Tuning a minibinder against a DinB-like protein

The target is a DinB-like domain-containing protein from Bacteroidota.

Target sequence: MTALAKPITGAYPMYFDNYISLVKGEHIYEELYQSYMDTMDLVTSLDLETLHLRYAEGKWTILDILQHIMDAERIFCYRALCFARMENVALPGFDENEYVVAGKATVRNINDMVREFSLLRASTIELFKSFTVEMLDSTGNANGKEVTPRAILFAILGHEIHHRNIIQQRYMNV

Starting binder: MTEDERLDEIVTPFIARQERKLVRLERKAAAGGPYAEGYESQAAFTANMIVALRADIEERERRRQQ

Predicted starting complex, target first:
């Protein structure tokens, strides 16, 4: 199987560029697997006390960030599925802050969250592998923006990398 | 290189890191304190994950030899 190509620059909403620009994209499915392992390794290497830390009042914990990564991936997969099925209805956005508050990640067991992420990532990879080239390039509308499943796939990885970088930059002494 | 071989190249060093983490988790659990039970739970989860990942590598290798 040949590697999937990154979307052409500009063939996606501008805010996706912040995510897609973080992706090498030479072997997207291997990169997705590696990145999930990197995120899992980072989060599980921290003291349990640190996972509940807010670096300032009102900011997300690391557990909240992990939950957000998974919520976003699920929503992106839903959008990609719909567009691969030729859905013409514009799909809504979501309020990530309201989802984090409602998600209450800080009361969750870290082992359960790691298990969830493992299953979700495997599902994501199998879903996108099932798409034909025509499906990958089927333009749909999400939150008022035109986007393809191809762009969503690369944005899933870039979004995870973005948040992993935030954890390293904002939540760790080193 | 096949897809399975590339996957094994990703997983092998990850297992090594989990083995080192398991040692740290067991030490934290043995040290006691308010999080000891949490560290015991993480250690058990990590140990099971290492077993599962090694089994996956062995299965992929077995398939390559068929």

Every structure and binding effect described here is a computational prediction, not a measurement.

The first mutant is Q42→L, in the binder's second helix, where the glutamine rests against target I110. With Q42→L, predicted binding improves. The leucine lies on target T44, and binder R24 picks up a salt bridge to target D47, though binder S41 gives up its hydrogen bonding to target N111. A compact, greasy side chain probably suits this largely nonpolar patch better than an amide does. This becomes the working design.

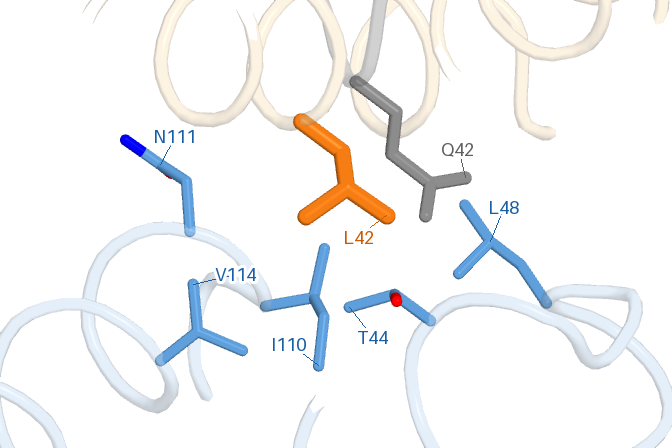
Q42→L near target T44, I110 and V114, with the old side chain in gray, the new one in orange and target residues in blue. The close-ups each come from a single predicted structure, whose polar contacts are dashed; the text counts only contacts that most of the models share.

R17→M, in the first helix, replaces an arginine that forms a salt bridge with target D41. This variant loses predicted affinity. Methionine only grazes D41, and binder R24's bridge to target D47 goes too. The likely cost is the missing positive charge beside an acidic residue, so R17 stays.

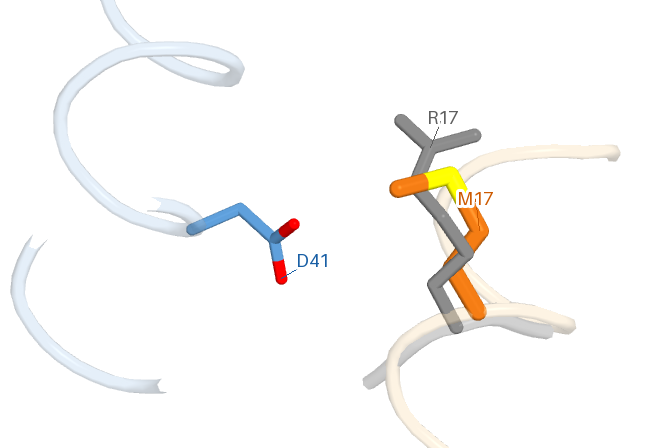
R17→M beside target D41.

Next comes L7→F + F14→Y + R17→K, all on the first helix. L7 sits on target Y33, F14 on target M37 and D41, and R17 pairs with D41. My guess from the models is that the trio weakens binding sharply. F7 reaches target E30 as well as Y33, and K17 keeps the salt bridge, but Y14 holds only M37 and binder R24 lets go of the target. The tyrosine's hydroxyl may fit poorly, though the blame can't be assigned to one change. None is kept.

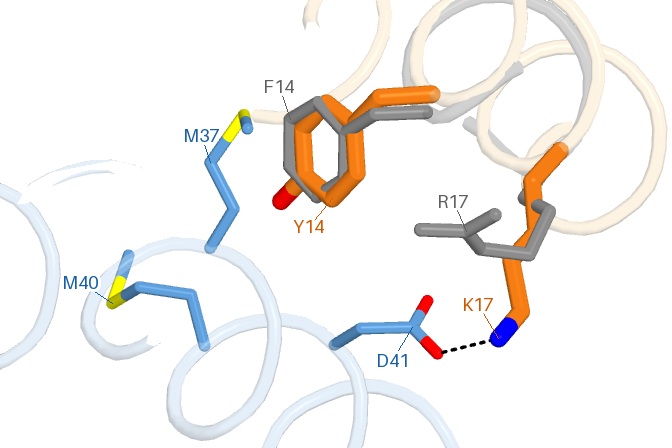
F14→Y and R17→K with target M37, M40 and D41.

L42→Y puts an aromatic ring in place of the leucine lying on target T44. With L42→Y, predicted binding falls steeply. The model finds no arrangement of the complex that it trusts, so there are no new contacts to read. Tyrosine may simply be too bulky here, and leucine stays.

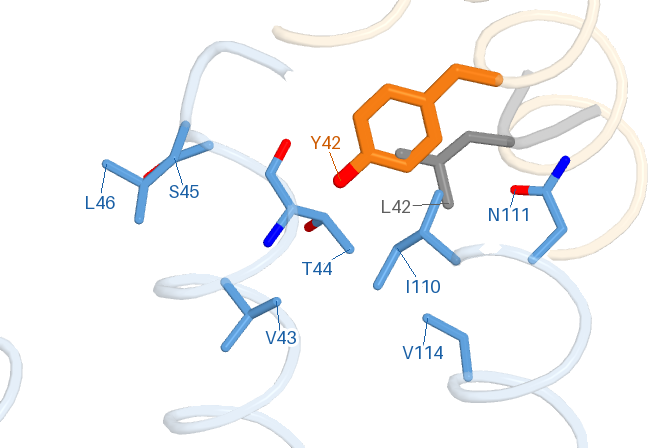
L42→Y among target T44, I110, N111 and V114.

K21→V changes a first-helix lysine that makes a salt bridge with target D41, hydrogen bonds to D41 and T44, and leans on target T44 and S45. The K21→V variant gains a great deal of predicted affinity. Valine keeps only the contact with T44, while binder L42 now reaches target V114. Burying a flexible, charged lysine may have cost more than its polar bonds repaid, and a small hydrophobic group may let the helices settle more snugly. V21 joins the working design.

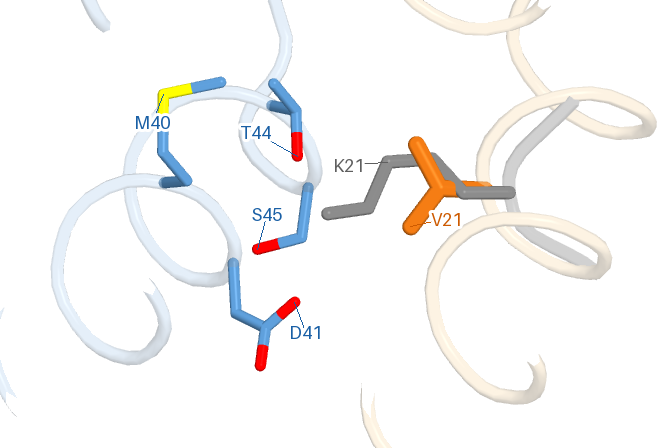
K21→V with target D41, T44 and S45.

Y39→N alters a second-helix tyrosine that covers target L48 and hydrogen bonds to its backbone. Going by the prediction, I expect this to weaken binding greatly. Asparagine hardly reaches L48, and small gains along the first helix don't compensate. The ring seems to supply both the nonpolar surface and the reach needed for that backbone bond. Y39 is retained.

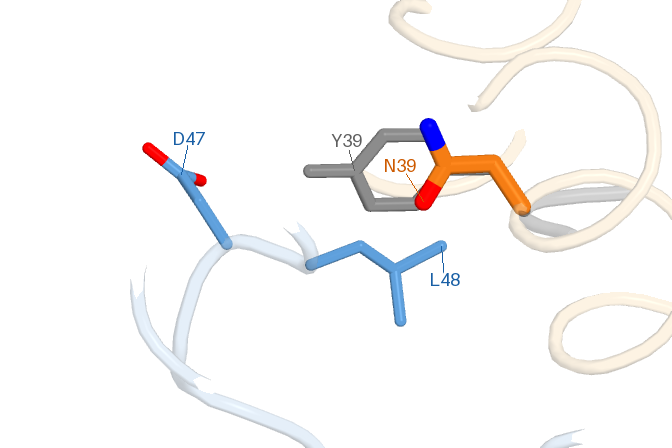
Y39→N next to target D47 and L48.

L42→M swaps the leucine, now nestled against target I110 and V114, for a longer, unbranched side chain. With L42→M, modelled binding weakens. The binder shifts, and methionine touches target L48 and I110 but not V114. Since leucine also beats glutamine and tyrosine, this site appears to care about shape as well as greasiness. The working design is unchanged.

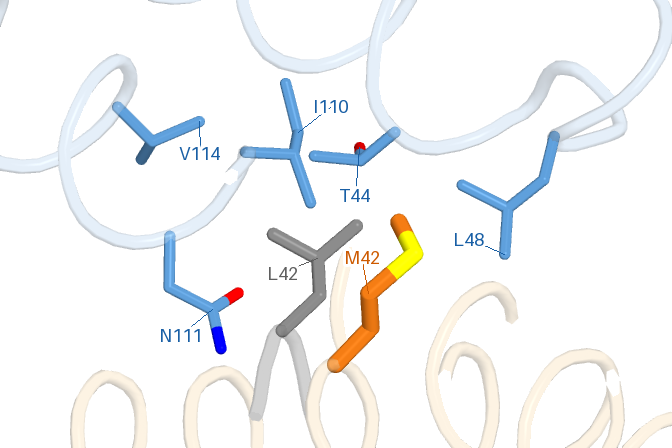
L42→M among target L48, I110 and V114.

F14→V shrinks the ring that spans target M37, M40 and D41. The F14→V variant suffers a large loss of predicted affinity. Valine touches only M37, and the binder moves, bringing its E3 close to the like-charged target E30 and pulling its L42 off target V114. The phenylalanine probably anchors the first helix by filling space that valine cannot, so it stays.

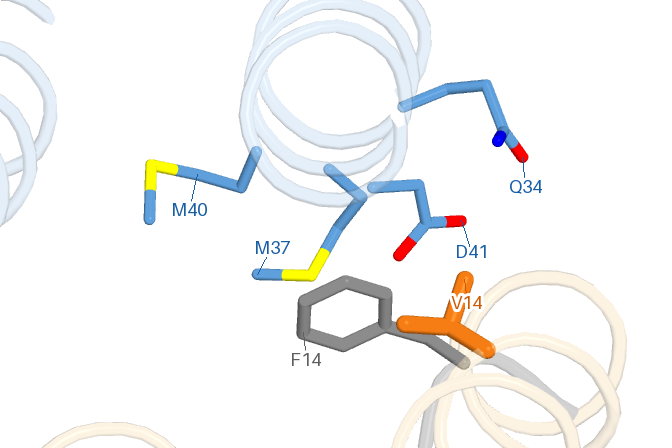
F14→V with target M37, M40 and D41.

K28→A + S41→V + M49→F involves both helices. K28 pairs with target D47, S41 sits against target N111, and M49 just brushes target Y36 and M40. My reading of the prediction is that binding weakens severely. No reliable bound structure emerges. The loss of a charge pair or crowding by the new ring could contribute, but this mutant can't separate the possibilities, and it is set aside.

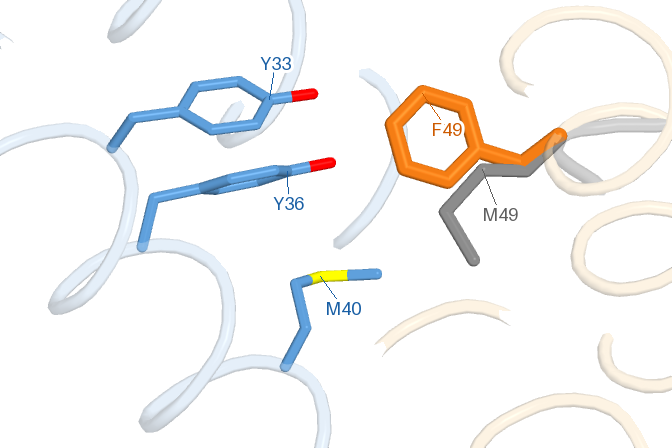
M49→F near target Y33, Y36 and M40, with the mutant laid onto the earlier design's pose.

E3→D + F14→L + R17→Y returns to the first helix. E3 forms a salt bridge with target K129, F14 covers target M37, M40 and D41, and R17 pairs with D41. With these changes, predicted binding drops heavily, and the binder's placement becomes uncertain. That fits the earlier costs of shrinking F14 and neutralizing R17, although the share of each change is unknown. All three are dropped.

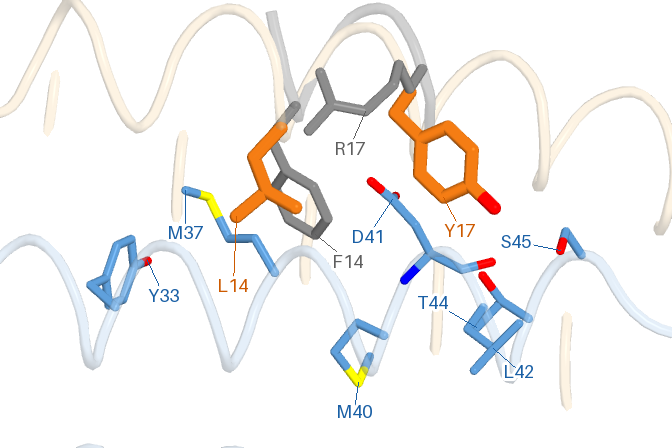
F14→L and R17→Y near target M37, M40 and D41, with the mutant laid onto the earlier design's pose.

K28→P replaces the lysine late in the first helix that bridges to target D47. This variant loses affinity in the prediction. Proline makes no lasting contact with the target. It removes the charge and also tends to disrupt helices, and either effect could explain the result. K28 remains.

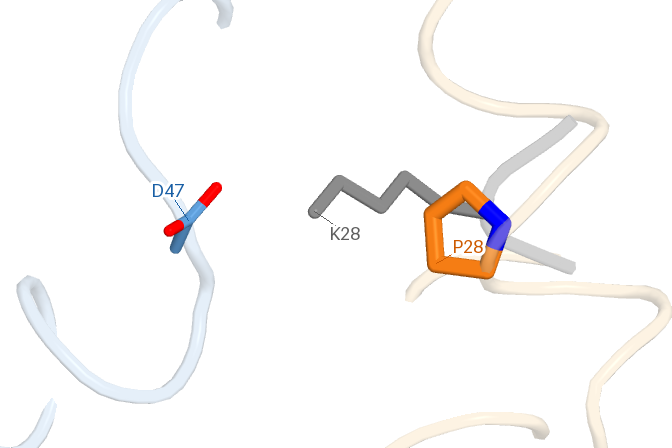
K28→P beside target D47.

E3→K + R6→I + K28→R changes residues that each form a salt bridge, with target K129, E30 and D47 respectively. My guess, based on the computation, is that binding becomes much weaker. The model cannot place the binder with confidence. A lysine at position 3 might repel target K129, and isoleucine cannot pair with E30, but no single cause is established. The working design stands.

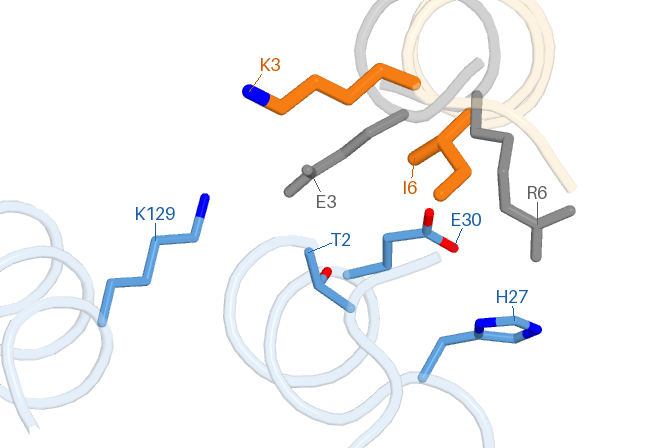
R6→I and E3→K near target E30 and K129, with the mutant laid onto the earlier design's pose.

In R6→A + G38→A + S41→V, the arginine starts out paired with target E30, the second-helix glycine skims target L48 and I110, and the serine rests on target N111. With this set, predicted binding holds about steady. A6 leaves the target, and the binder repositions. A38 makes a backbone hydrogen bond with N111 and touches target V114, while V41 lies against V114 and target R115. New packing may offset the lost salt bridge. With no clear gain, the changes are not carried forward.

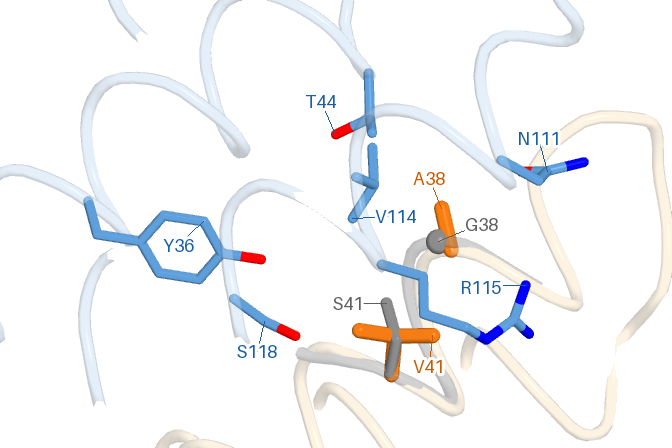
S41→V and G38→A with target N111, V114 and R115, the old binder laid onto the new pose.

T46→V + M49→K + I57→V lies wholly in the second helix. T46 and I57 have no consistent contact with the target, and M49 only brushes target Y36 and M40. This variant gains predicted affinity. K49 lies against Y36 and hydrogen bonds to it, V46 grazes target T44, and V57 stays clear. Lysine's long stem and polar tip make a plausible match for a tyrosine, but no mutant tests it alone, so the credit belongs to the group. All three enter the working design.

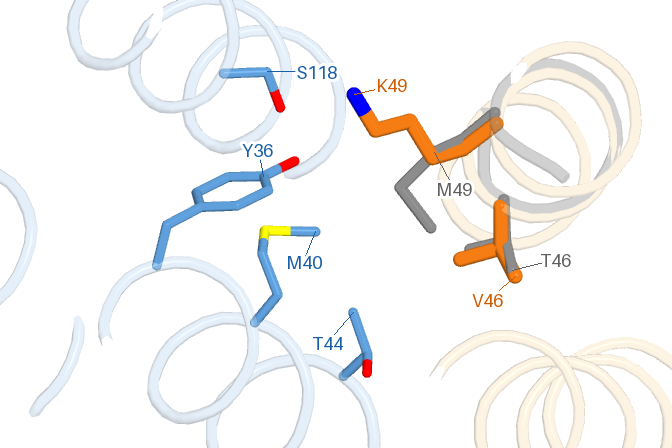
M49→K and T46→V with target Y36, M40 and T44.

F45→L trims a second-helix ring that lies across target M40, V114 and R115. I expect from the model that F45→L weakens binding. Leucine keeps V114 and R115 and touches target N111, but it loses M40, and binder S41's hydrogen bond to N111 disappears. The larger ring seems better able to span the gap between M40 and V114, so F45 is kept.

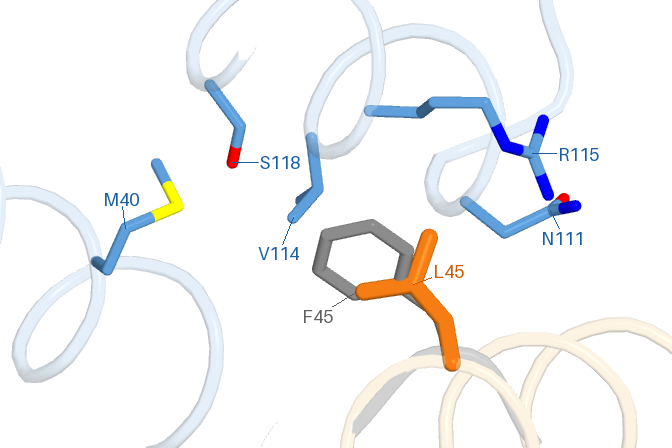
F45→L among target M40, N111, V114 and R115.

D56→E lengthens an acidic second-helix residue that has no regular contact with the target. With D56→E, predicted binding is essentially unchanged. Glutamate just reaches target Y33, while binder L42 slips off target V114. A conservative swap at the rim probably has little to offer, and it is not adopted.

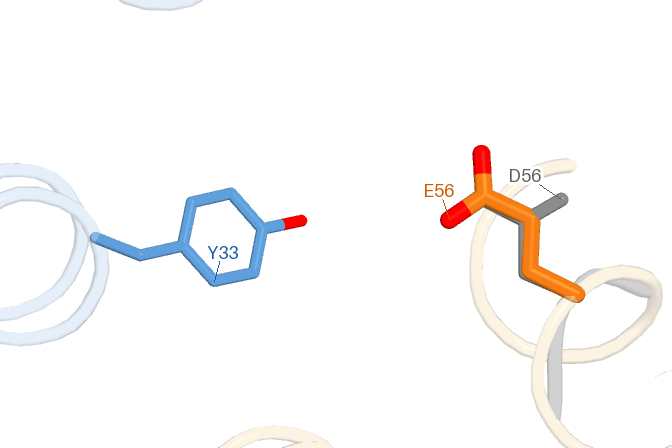
D56→E near target Y33.

The best design overall carries K21→V + Q42→L + T46→V + M49→K + I57→V. It is predicted to bind far better than the starting binder, and its interface is modelled with confidence.

Final binder: MTEDERLDEIVTPFIARQERVLVRLERKAAAGGPYAEGYESLAAFVANKIVALRADVEERERRRQQ

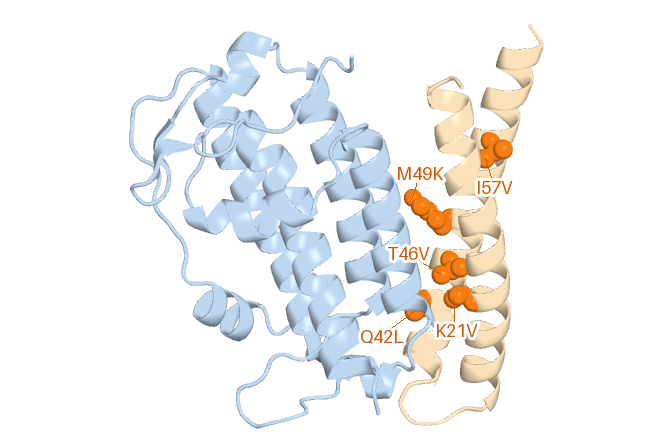
The final complex, with the target in pale blue, the binder in pale orange and the side chains that differ from the start as orange spheres.

The predictions favor a hydrophobic center with closely fitted side chains. On the binder, that means phenylalanine at 14 over target M37 and M40, phenylalanine at 45 between target M40 and V114, and tyrosine at 39 on target L48. Near target T44 they favor more compact groups: valine at 21, and leucine at 42, which also meets target I110 and V114. Binder L7, I10 and V11 extend the packing over target Y33 to M37, and binder Y35 covers target L48, though none of these is tested alone.

Around that center, the models favor positive charges facing the target's acids, with binder R17 at target D41 and binder R24 and K28 at target D47. Binder K49 against target Y36 looks useful, with the caveat that it arrives alongside other changes. The things to avoid are smaller side chains in place of the rings at 14, 39 and 45, tyrosine or methionine at 42, an uncharged residue at 17, and proline at 28. Nor is every salt bridge worth keeping, since at position 21 a small nonpolar residue is predicted to do much better than a well-connected lysine.